# Design review: a nanobody against MqsR

The target is the bacterial motility quorum-sensing regulator MqsR, and the binder is a nanobody (VHH).

Target sequence: MEKRRAHYDLRAIQAQMSTVAGLRMTVTARHDALRAGVSLQAAVSIIQTLDQTCFYKSMTTHRSHDVWQDVYHGSWRGRMLYIKFQQDATGYFTISFKDI

Starting nanobody: EVQLVESGGGLVQPGGSLRLSCAASGYTSSILETGWYRQAPGKGREFVAAIFSNGFTDYADSVKGRFTISRDNSKNTVYLQMNSLRAEDTAVYYCAARLHRFLPKLYWGQGTQVTVSS

Structure prediction before any mutation:
């Protein structure tokens, strides 16, 4: 399923992800960020640049129709980035961080 | 469409200052980010600084503390104040803007030469 409105509060995501520890990146997201030449500290900064105009879509997975993932398109030093957030019981986490 | 016109480049002594201007016209309300890039002879284009629509600023490590990016929305103009200039700052400086996410292309100005020489 997809929708045109963010499921999660971006400001709350940014507050949690103001440090490297708060990113809570999946292994895949971390690997993709490194492939893009983005350090973990740079990823924190990129997430702080986002606003609502960067929102692309929210979507559910095939495995879980109740779990939403918010997709943003970030801009960083001449590149466009695909950034995806999800929530679990302990907070927000970053499940995608890659070049578009 | 957005058009960008840079100004303020020139010849300056080491330790001197210059202020670059990037005047935008056209669909300026859609600008997500305005940035400065530079290209020295024989080198690739490198990032210098950017200012985002929400006010966040980003600087390359090589210029942090010496350069300041700012924006005057009433004039649709972004400035780069360059202090404590060094010979390695010599380059053509380009203004670039990125519009909304559905327009991922960077729009570039024509560039302005900055030369730091004794």
């Amino acid at each position: 399923m997809e929708k045109r409105r963010a499921h999660y509060d971006l400001r709350a995501i940014q507050a949690q992800m103001s440090t490297v520890a708060g990113l809570r990146m999946t292994v895949t997201a971390r690997h993709d960020a490194l492939r893009a030449g983005v350090s973990l500290q740079a990823a924190v900064s990129i997430i702080q640049t986002l606003d609502q105009t960067c929102f692309y879509k929210s979507m559910t997975t095939h495995r879980s129709h109740d779990v939403w993932q918010d997709v943003y398109h970030g801009s960083w030093r001449g590149r466009m980035l695909y950034i995806k957030f999800q929530q679990d019981a302990t907070g927000y986490f970053t499940i995608s961080f890659k070049d578009i | 469409e957005v058009q960008l016109v840079e100004s303020g480049g020139g010849l300056v002594q080491p330790g001197g200052s210059l202020r670059l201007s990037c005047a935008a016209s056209g669909y300026t309300s859609s600008i997500l980010e305005t940035g400065w890039y530079r290209q020295a002879p024989g080198k690739g284009r490198e990032f210098v600084a950017a200012i985002f629509s929400n006010g966040f600023t980003d600087y390359a490590d090589s210029v942090k503390g010496r350069f300041t990016i700012s924006r005057d929305n009433s004039k649709n103009t972004v400035y780069l104040q360059m202090n404590s200039l060094r010979a390695e700052d010599t380059a053509v400086y380009y203004c670039a803007a990125r519009l909304h996410r559905f327009l991922p292309k960077l729009y570039w100005g024509q560039g302005t030469q900055v030369t730091v020489s004794s």

Numbering is sequential along each chain and follows no antibody scheme. The site on the target spans a helical face from Q41 to T49, a stretch containing D51, T53 and C54, and a strand from H73 to W76 that leads into a loop at R77 and G78.

All structures and binding effects here are computed, not measured, and may be mistaken. Each candidate adds substitutions to the current lead, initially the starting nanobody, and is compared with it.

## The target's helix and strand

For F56G, in CDR2, predicted affinity is much lower. The binder's F56 lies against S45, Q48 and T49 on the target helix, and glycine keeps no lasting contact there. The hydrogen bond from binder S53 to target D51 also disappears. A broad ring can cover these small and polar side chains, and losing that cover probably costs more than a few new CDR3 contacts can repay.

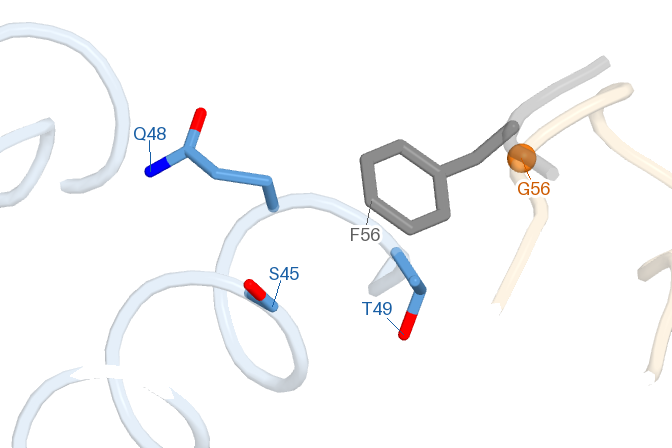
F56G beside target S45, Q48 and T49, with the old side chain in gray, the new one in orange and target residues in blue. Dashes in these pictures mark polar contacts in a single prediction; only those that persist from model to model count as bonds in the text.

R98Y, in CDR3, is predicted to impair binding. The arginine touches target S75 and M80 and hydrogen-bonds to S75 and the G78 backbone. Tyrosine fits against G74, S75 and M80 but makes neither bond, and binder R101 loses its bonds to the target backbone at T53 and F55. Surface contact alone seems a poor replacement for a long, flexible hydrogen-bond donor.

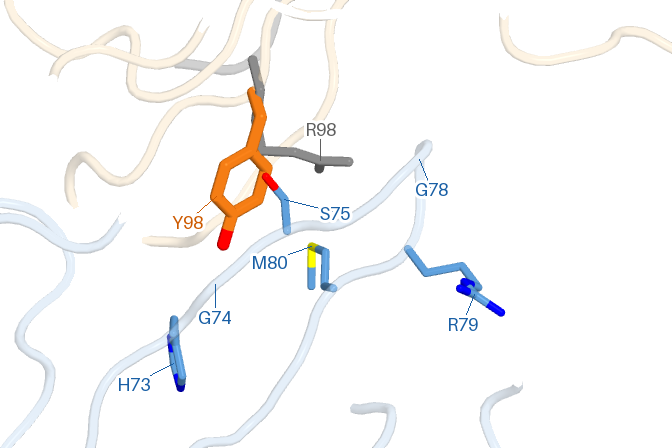
R98Y with the target's H73 to S75 and G78 to M80.

Predicted affinity is higher with F52Y, in CDR2. Phenylalanine sits against target T49 and S75, whereas tyrosine contacts T49 and W76 and hydrogen-bonds to the R77 backbone. Binder E33 also gains bonds to the backbone of R77 and G78. The hydroxyl plausibly lets one residue both fill the space between helix and strand and satisfy a polar group in the loop. This candidate becomes the current lead.

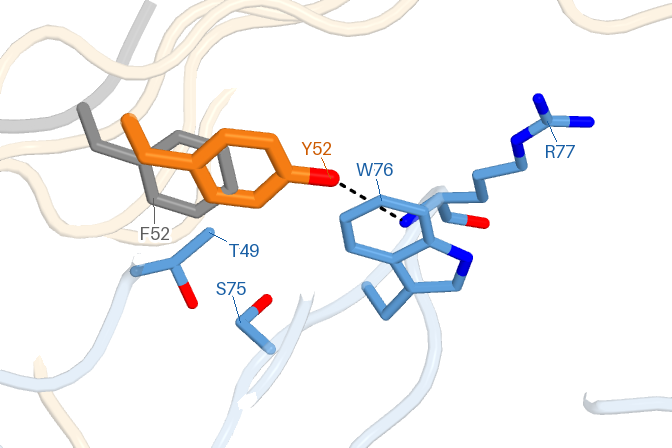
F52Y among target T49, S75, W76 and R77.

## Around W76 and R77 of the target

Y52D is predicted to impair binding severely. The tyrosine's ring contacts and backbone bond are given up, and no reliable binding arrangement emerges for the variant, so its contacts cannot be read. A short, charged side chain is probably ill suited to a space that held an aromatic ring, even with target R77 nearby.

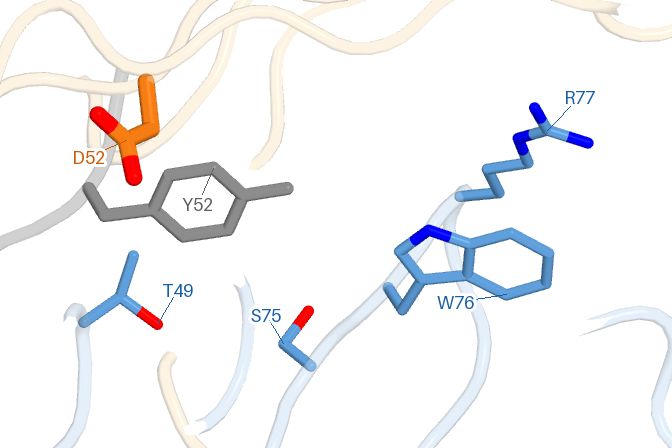
Y52D with target T49, S75, W76 and R77.

With D58G, also in CDR2, predicted affinity is far lower. In the current lead, D58 rests against target W76 and forms a salt bridge with R77. Glycine can do neither, and the placement of the whole nanobody becomes uncertain. The aspartate may help fix the binder's orientation, although glycine could also loosen the local backbone.

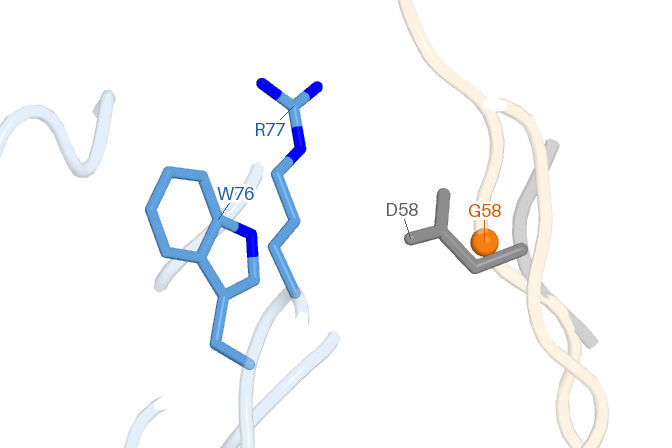
D58G next to target W76 and R77.

S30A/L32V/F102L/L106P leaves predicted affinity about the same. In CDR1, position 30 has no persistent contact in either form, and position 32 goes from grazing target C54 to grazing T53 and S75. In CDR3, leucine loses the contact that F102 makes with target Y56, and proline at 106 only brushes G78, which leucine meets more fully. These positions look peripheral in this arrangement, though opposing effects could cancel. The set is not kept.

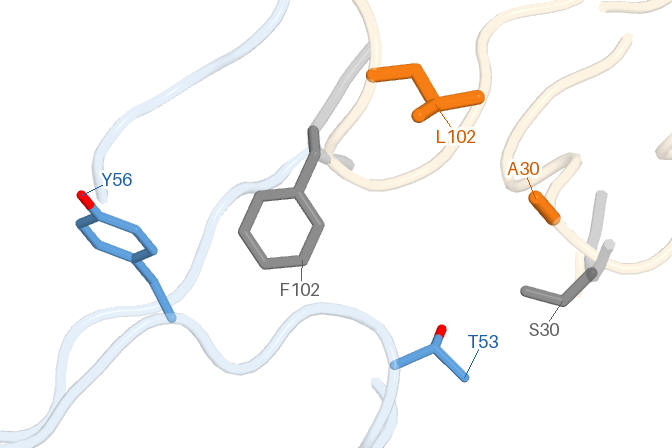
The F102L and S30A substitutions, with target T53 and Y56.

Y52V lowers predicted affinity. Valine makes no stable contact where tyrosine reaches target T49, W76 and R77. Its neighbors suffer too: binder F56 and D58 come away from W76, and E33 no longer lies against R77. Hydrophobicity alone is evidently insufficient, and the results with phenylalanine, tyrosine, aspartate and valine together suggest a need for the reach and flat face of a ring.

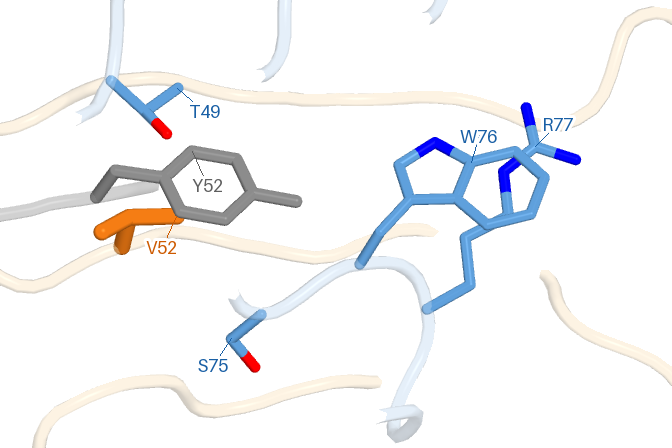
Y52V with target T49, S75, W76 and R77.

## The helix face and the D51 region

L32V/N54T/H100R/P104T is predicted to improve binding. Binder V32 now meets target T49, where leucine only grazed C54. Binder N54 touches T49 and bonds to the Q48 backbone, while threonine bonds to S45 and lies along S45, Q48 and T49. H100 has no regular partner, but arginine forms a salt bridge with target D51, bonds to the T49 backbone and contacts C54. Position 104 stays against target M80.

A closer fit to the helix and a new charge pair are both plausible sources of the gain, but no single substitution can be credited. All four pass into the current lead.

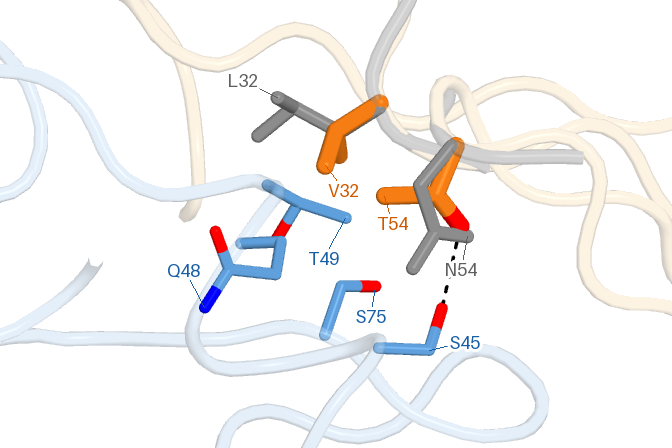
N54T and L32V near target S45, Q48, T49 and S75, with the old binder laid onto the new pose.

Predicted affinity is lower for D58N. Asparagine is nearly the same shape as aspartate and keeps the contact with target W76, but the salt bridge to R77 becomes a neutral hydrogen bond. Binder V32 also leaves T49, and binder T54 loses its bond to S45. So conservative a change points to the negative charge itself as valuable, consistent with the larger predicted loss for glycine.

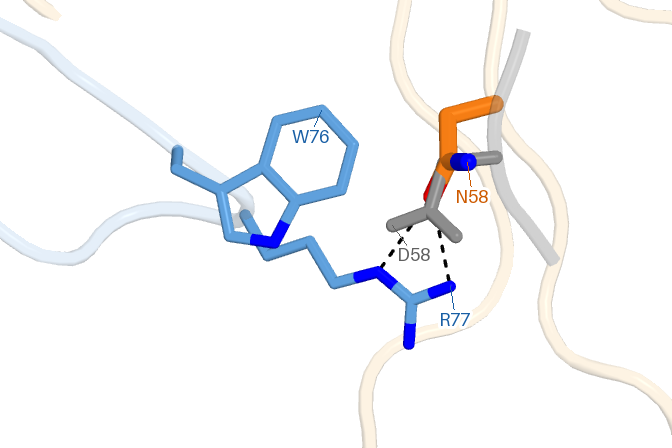
D58N beside target W76 and R77.

F56G/D58Y/R100L/R101E is predicted to impair binding greatly, and no dependable complex is modelled. The set removes the ring that now covers target Q41, A42, S45 and W76, along with the salt bridges to R77 and D51. It also reverses the charge of binder R101, which touches target T53. F56G was damaging alone on the starting nanobody, but the shares of the loss cannot be separated here.

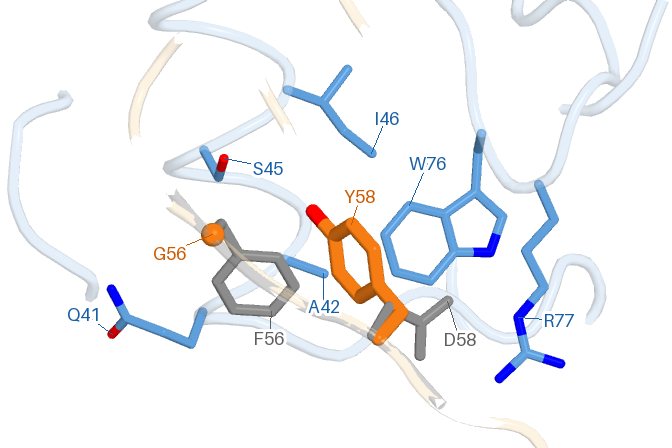
D58Y and F56G near target Q41, A42, S45, I46, W76 and R77, with the variant laid onto the earlier design's pose.

With Y52Q/F56M/T104N/L106N, predicted affinity is lower. Glutamine at 52 touches target T49 but gives up W76 and the R77 backbone bond. Methionine at 56 retains Q41, A42 and S45, yet also loses W76. Binder N104 only skims M80, while N106 turns a simple contact with G78 into a backbone hydrogen bond. Taking both aromatic rings away from the target's tryptophan is a reasonable explanation, though this candidate does not isolate it.

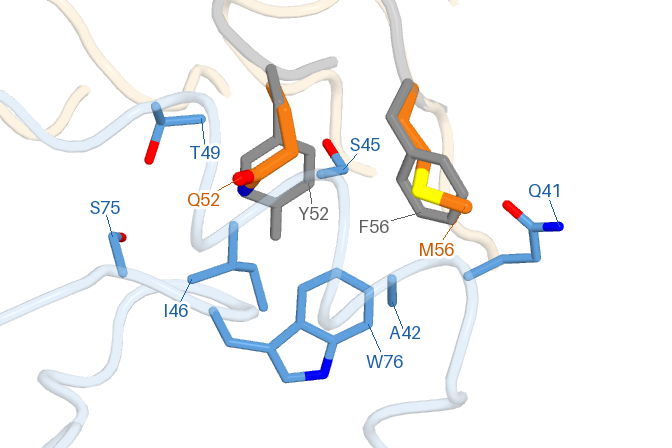
Y52Q and F56M with target Q41, A42, S45, I46, T49, S75 and W76.

T54R is predicted to impair binding. The binder's threonine bonds to target S45 and sits snugly along the helix. Arginine keeps the T49 contact but reaches instead for the backbone of Q48 and L50, while binder V32 loses T49 and F56 loses A42. New hydrogen bonds apparently do not compensate for a long side chain disturbing the close fit of its neighbors.

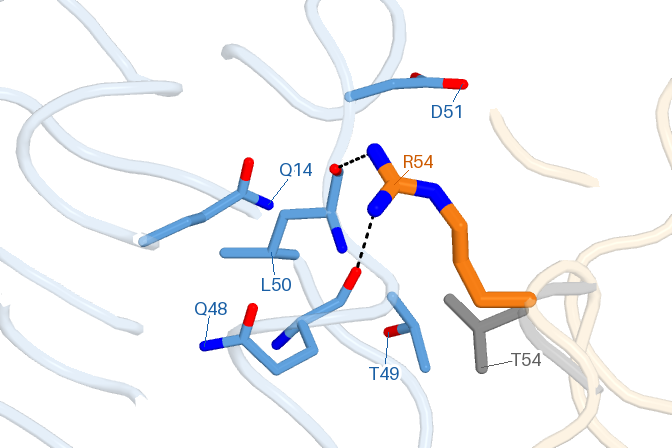
T54R near target Q14 and Q48 to D51, with the old binder laid onto the new pose.

## CDR3 along the strand and the T53 region

L106F leaves predicted affinity essentially unchanged. Phenylalanine lies against target G78 just as leucine does, and elsewhere binder R101 slips off T53. The larger ring finds no additional partner, which suggests that this edge of the interface has little to offer extra bulk. Leucine stays.

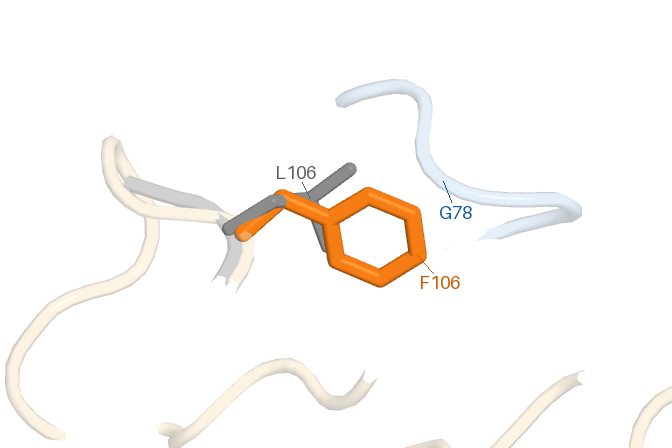
L106F beside target G78.

R98Y, now made on the current lead, again gives lower predicted affinity. Tyrosine contacts target S75, R79 and M80 but forfeits the arginine's hydrogen bonds to S75 and the G78 backbone. Binder T54 loses its bond to S45, and T104 leaves M80. Seeing this in two backgrounds strengthens the inference that the position needs polar reach more than aromatic surface.

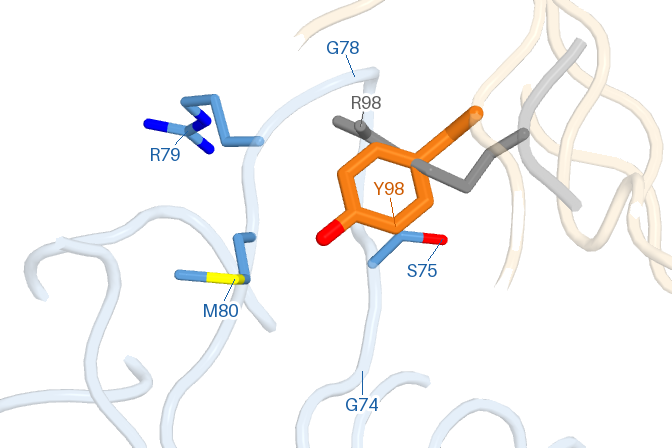
R98Y with target G74, S75, G78, R79 and M80.

For L103G, predicted affinity is higher. Leucine lies against target C54 and H73; glycine gives up those contacts, and its backbone hydrogen-bonds to target T53. The effect spreads across the interface. Framework residue Y37 settles against R77 and G78, and binder Y52 meets S45, while E33 loses its bonds to S75 and the R77 backbone. Removing the side chain probably lets CDR3 approach more closely or bend in a way that leucine disfavors. This candidate becomes the current lead.

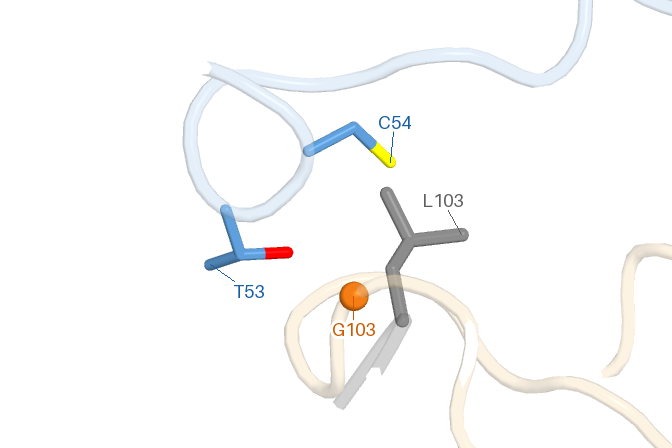
L103G near target T53 and C54, with the old binder laid onto the new pose.

R101N makes no appreciable difference to predicted affinity. In the current lead, position 101 hydrogen-bonds to target D51 through its backbone, and asparagine does the same. A main-chain bond can survive a change of side chain, which likely explains why the positive charge is dispensable here despite the nearby acid. R101 is retained.

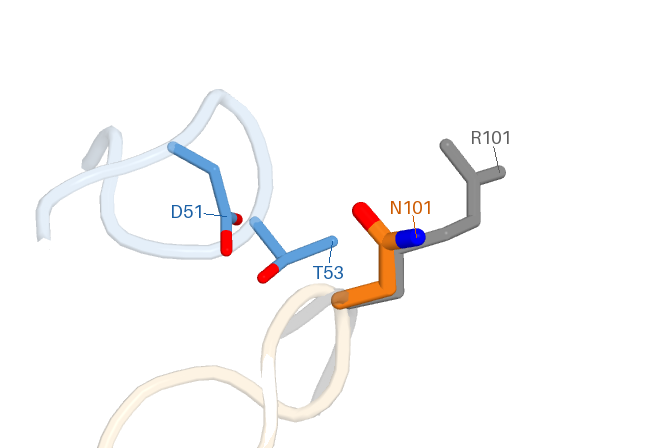
R101N with target D51 and T53.

R98T is predicted to impair binding. The arginine by now hydrogen-bonds to target T49, whereas threonine touches and bonds to S75, and the nanobody shifts on the target. Binder E33 regains its contacts with S75 and R77, but the contacts that Y37 and Y52 gained with L103G are lost. Threonine seems too short to hold the lead's arrangement. Taken with tyrosine, this suggests that arginine's length and flexibility matter as well as its ability to donate a bond.

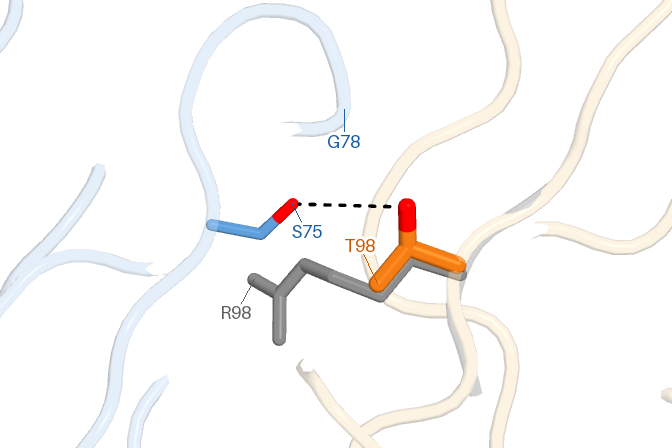
R98T near target S75 and G78, with the old binder laid onto the new pose.

G103A lowers predicted affinity. Alanine touches target C54 but lacks glycine's backbone bond to T53. Binder R101 loses its backbone bond to D51, T104 moves from H73 toward M80, and Y37 no longer rests against G78. Since both alanine and leucine fare worse than glycine, even a methyl group appears to obstruct the favored path of this loop.

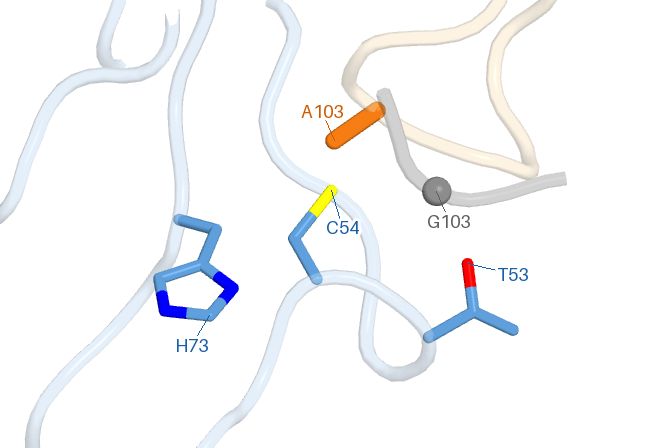
G103A with target T53, C54 and H73.

## The whole interface

The best design overall carries L32V/F52Y/N54T/H100R/L103G/P104T. Its predicted affinity is much higher than that of the starting nanobody, and its interface is modelled with confidence.

Final nanobody: EVQLVESGGGLVQPGGSLRLSCAASGYTSSIVETGWYRQAPGKGREFVAAIYSTGFTDYADSVKGRFTISRDNSKNTVYLQMNSLRAEDTAVYYCAARLRRFGTKLYWGQGTQVTVSS

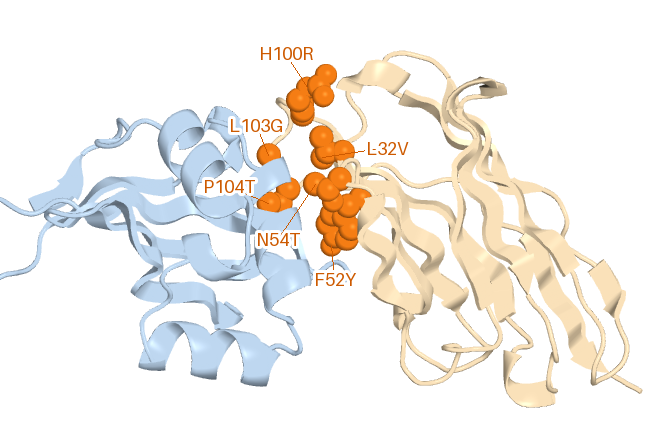
The final complex, with the target in pale blue, the binder in pale orange and the side chains that differ from the start as orange spheres.

The predictions favor a binder organized around the target's W76 and R77 and the adjoining helix. Binder Y52 and F56 each contact both W76 and the helix, and smaller or nonaromatic replacements fare worse. Tyrosine is preferred to phenylalanine at 52, although its bond to the R77 backbone does not persist in the final model. Binder position 58 favors a negative charge for R77, which is also held by framework Y37 and F47 and the backbone of Y59. At binder position 54, a compact polar residue suits target S45 and Q48 better than arginine does.

In CDR3, the predictions favor arginine at 98, finally bonded to target T49, and glycine at 103, which with the backbone of 101 engages target T53 and D51. Binder V32 against T49 and T104 along H73 to S75 complete the surface, though neither is tested alone. R100 is likewise unproven, as its salt bridge to D51 is absent from the final interface. Binder positions 101 and 106 tolerate the single changes tried. The changes to avoid are removing the rings at 52 and 56, neutralizing 58, putting a long side chain at 54, exchanging the arginine at 98 for a ring or a short residue, and adding a side chain at 103.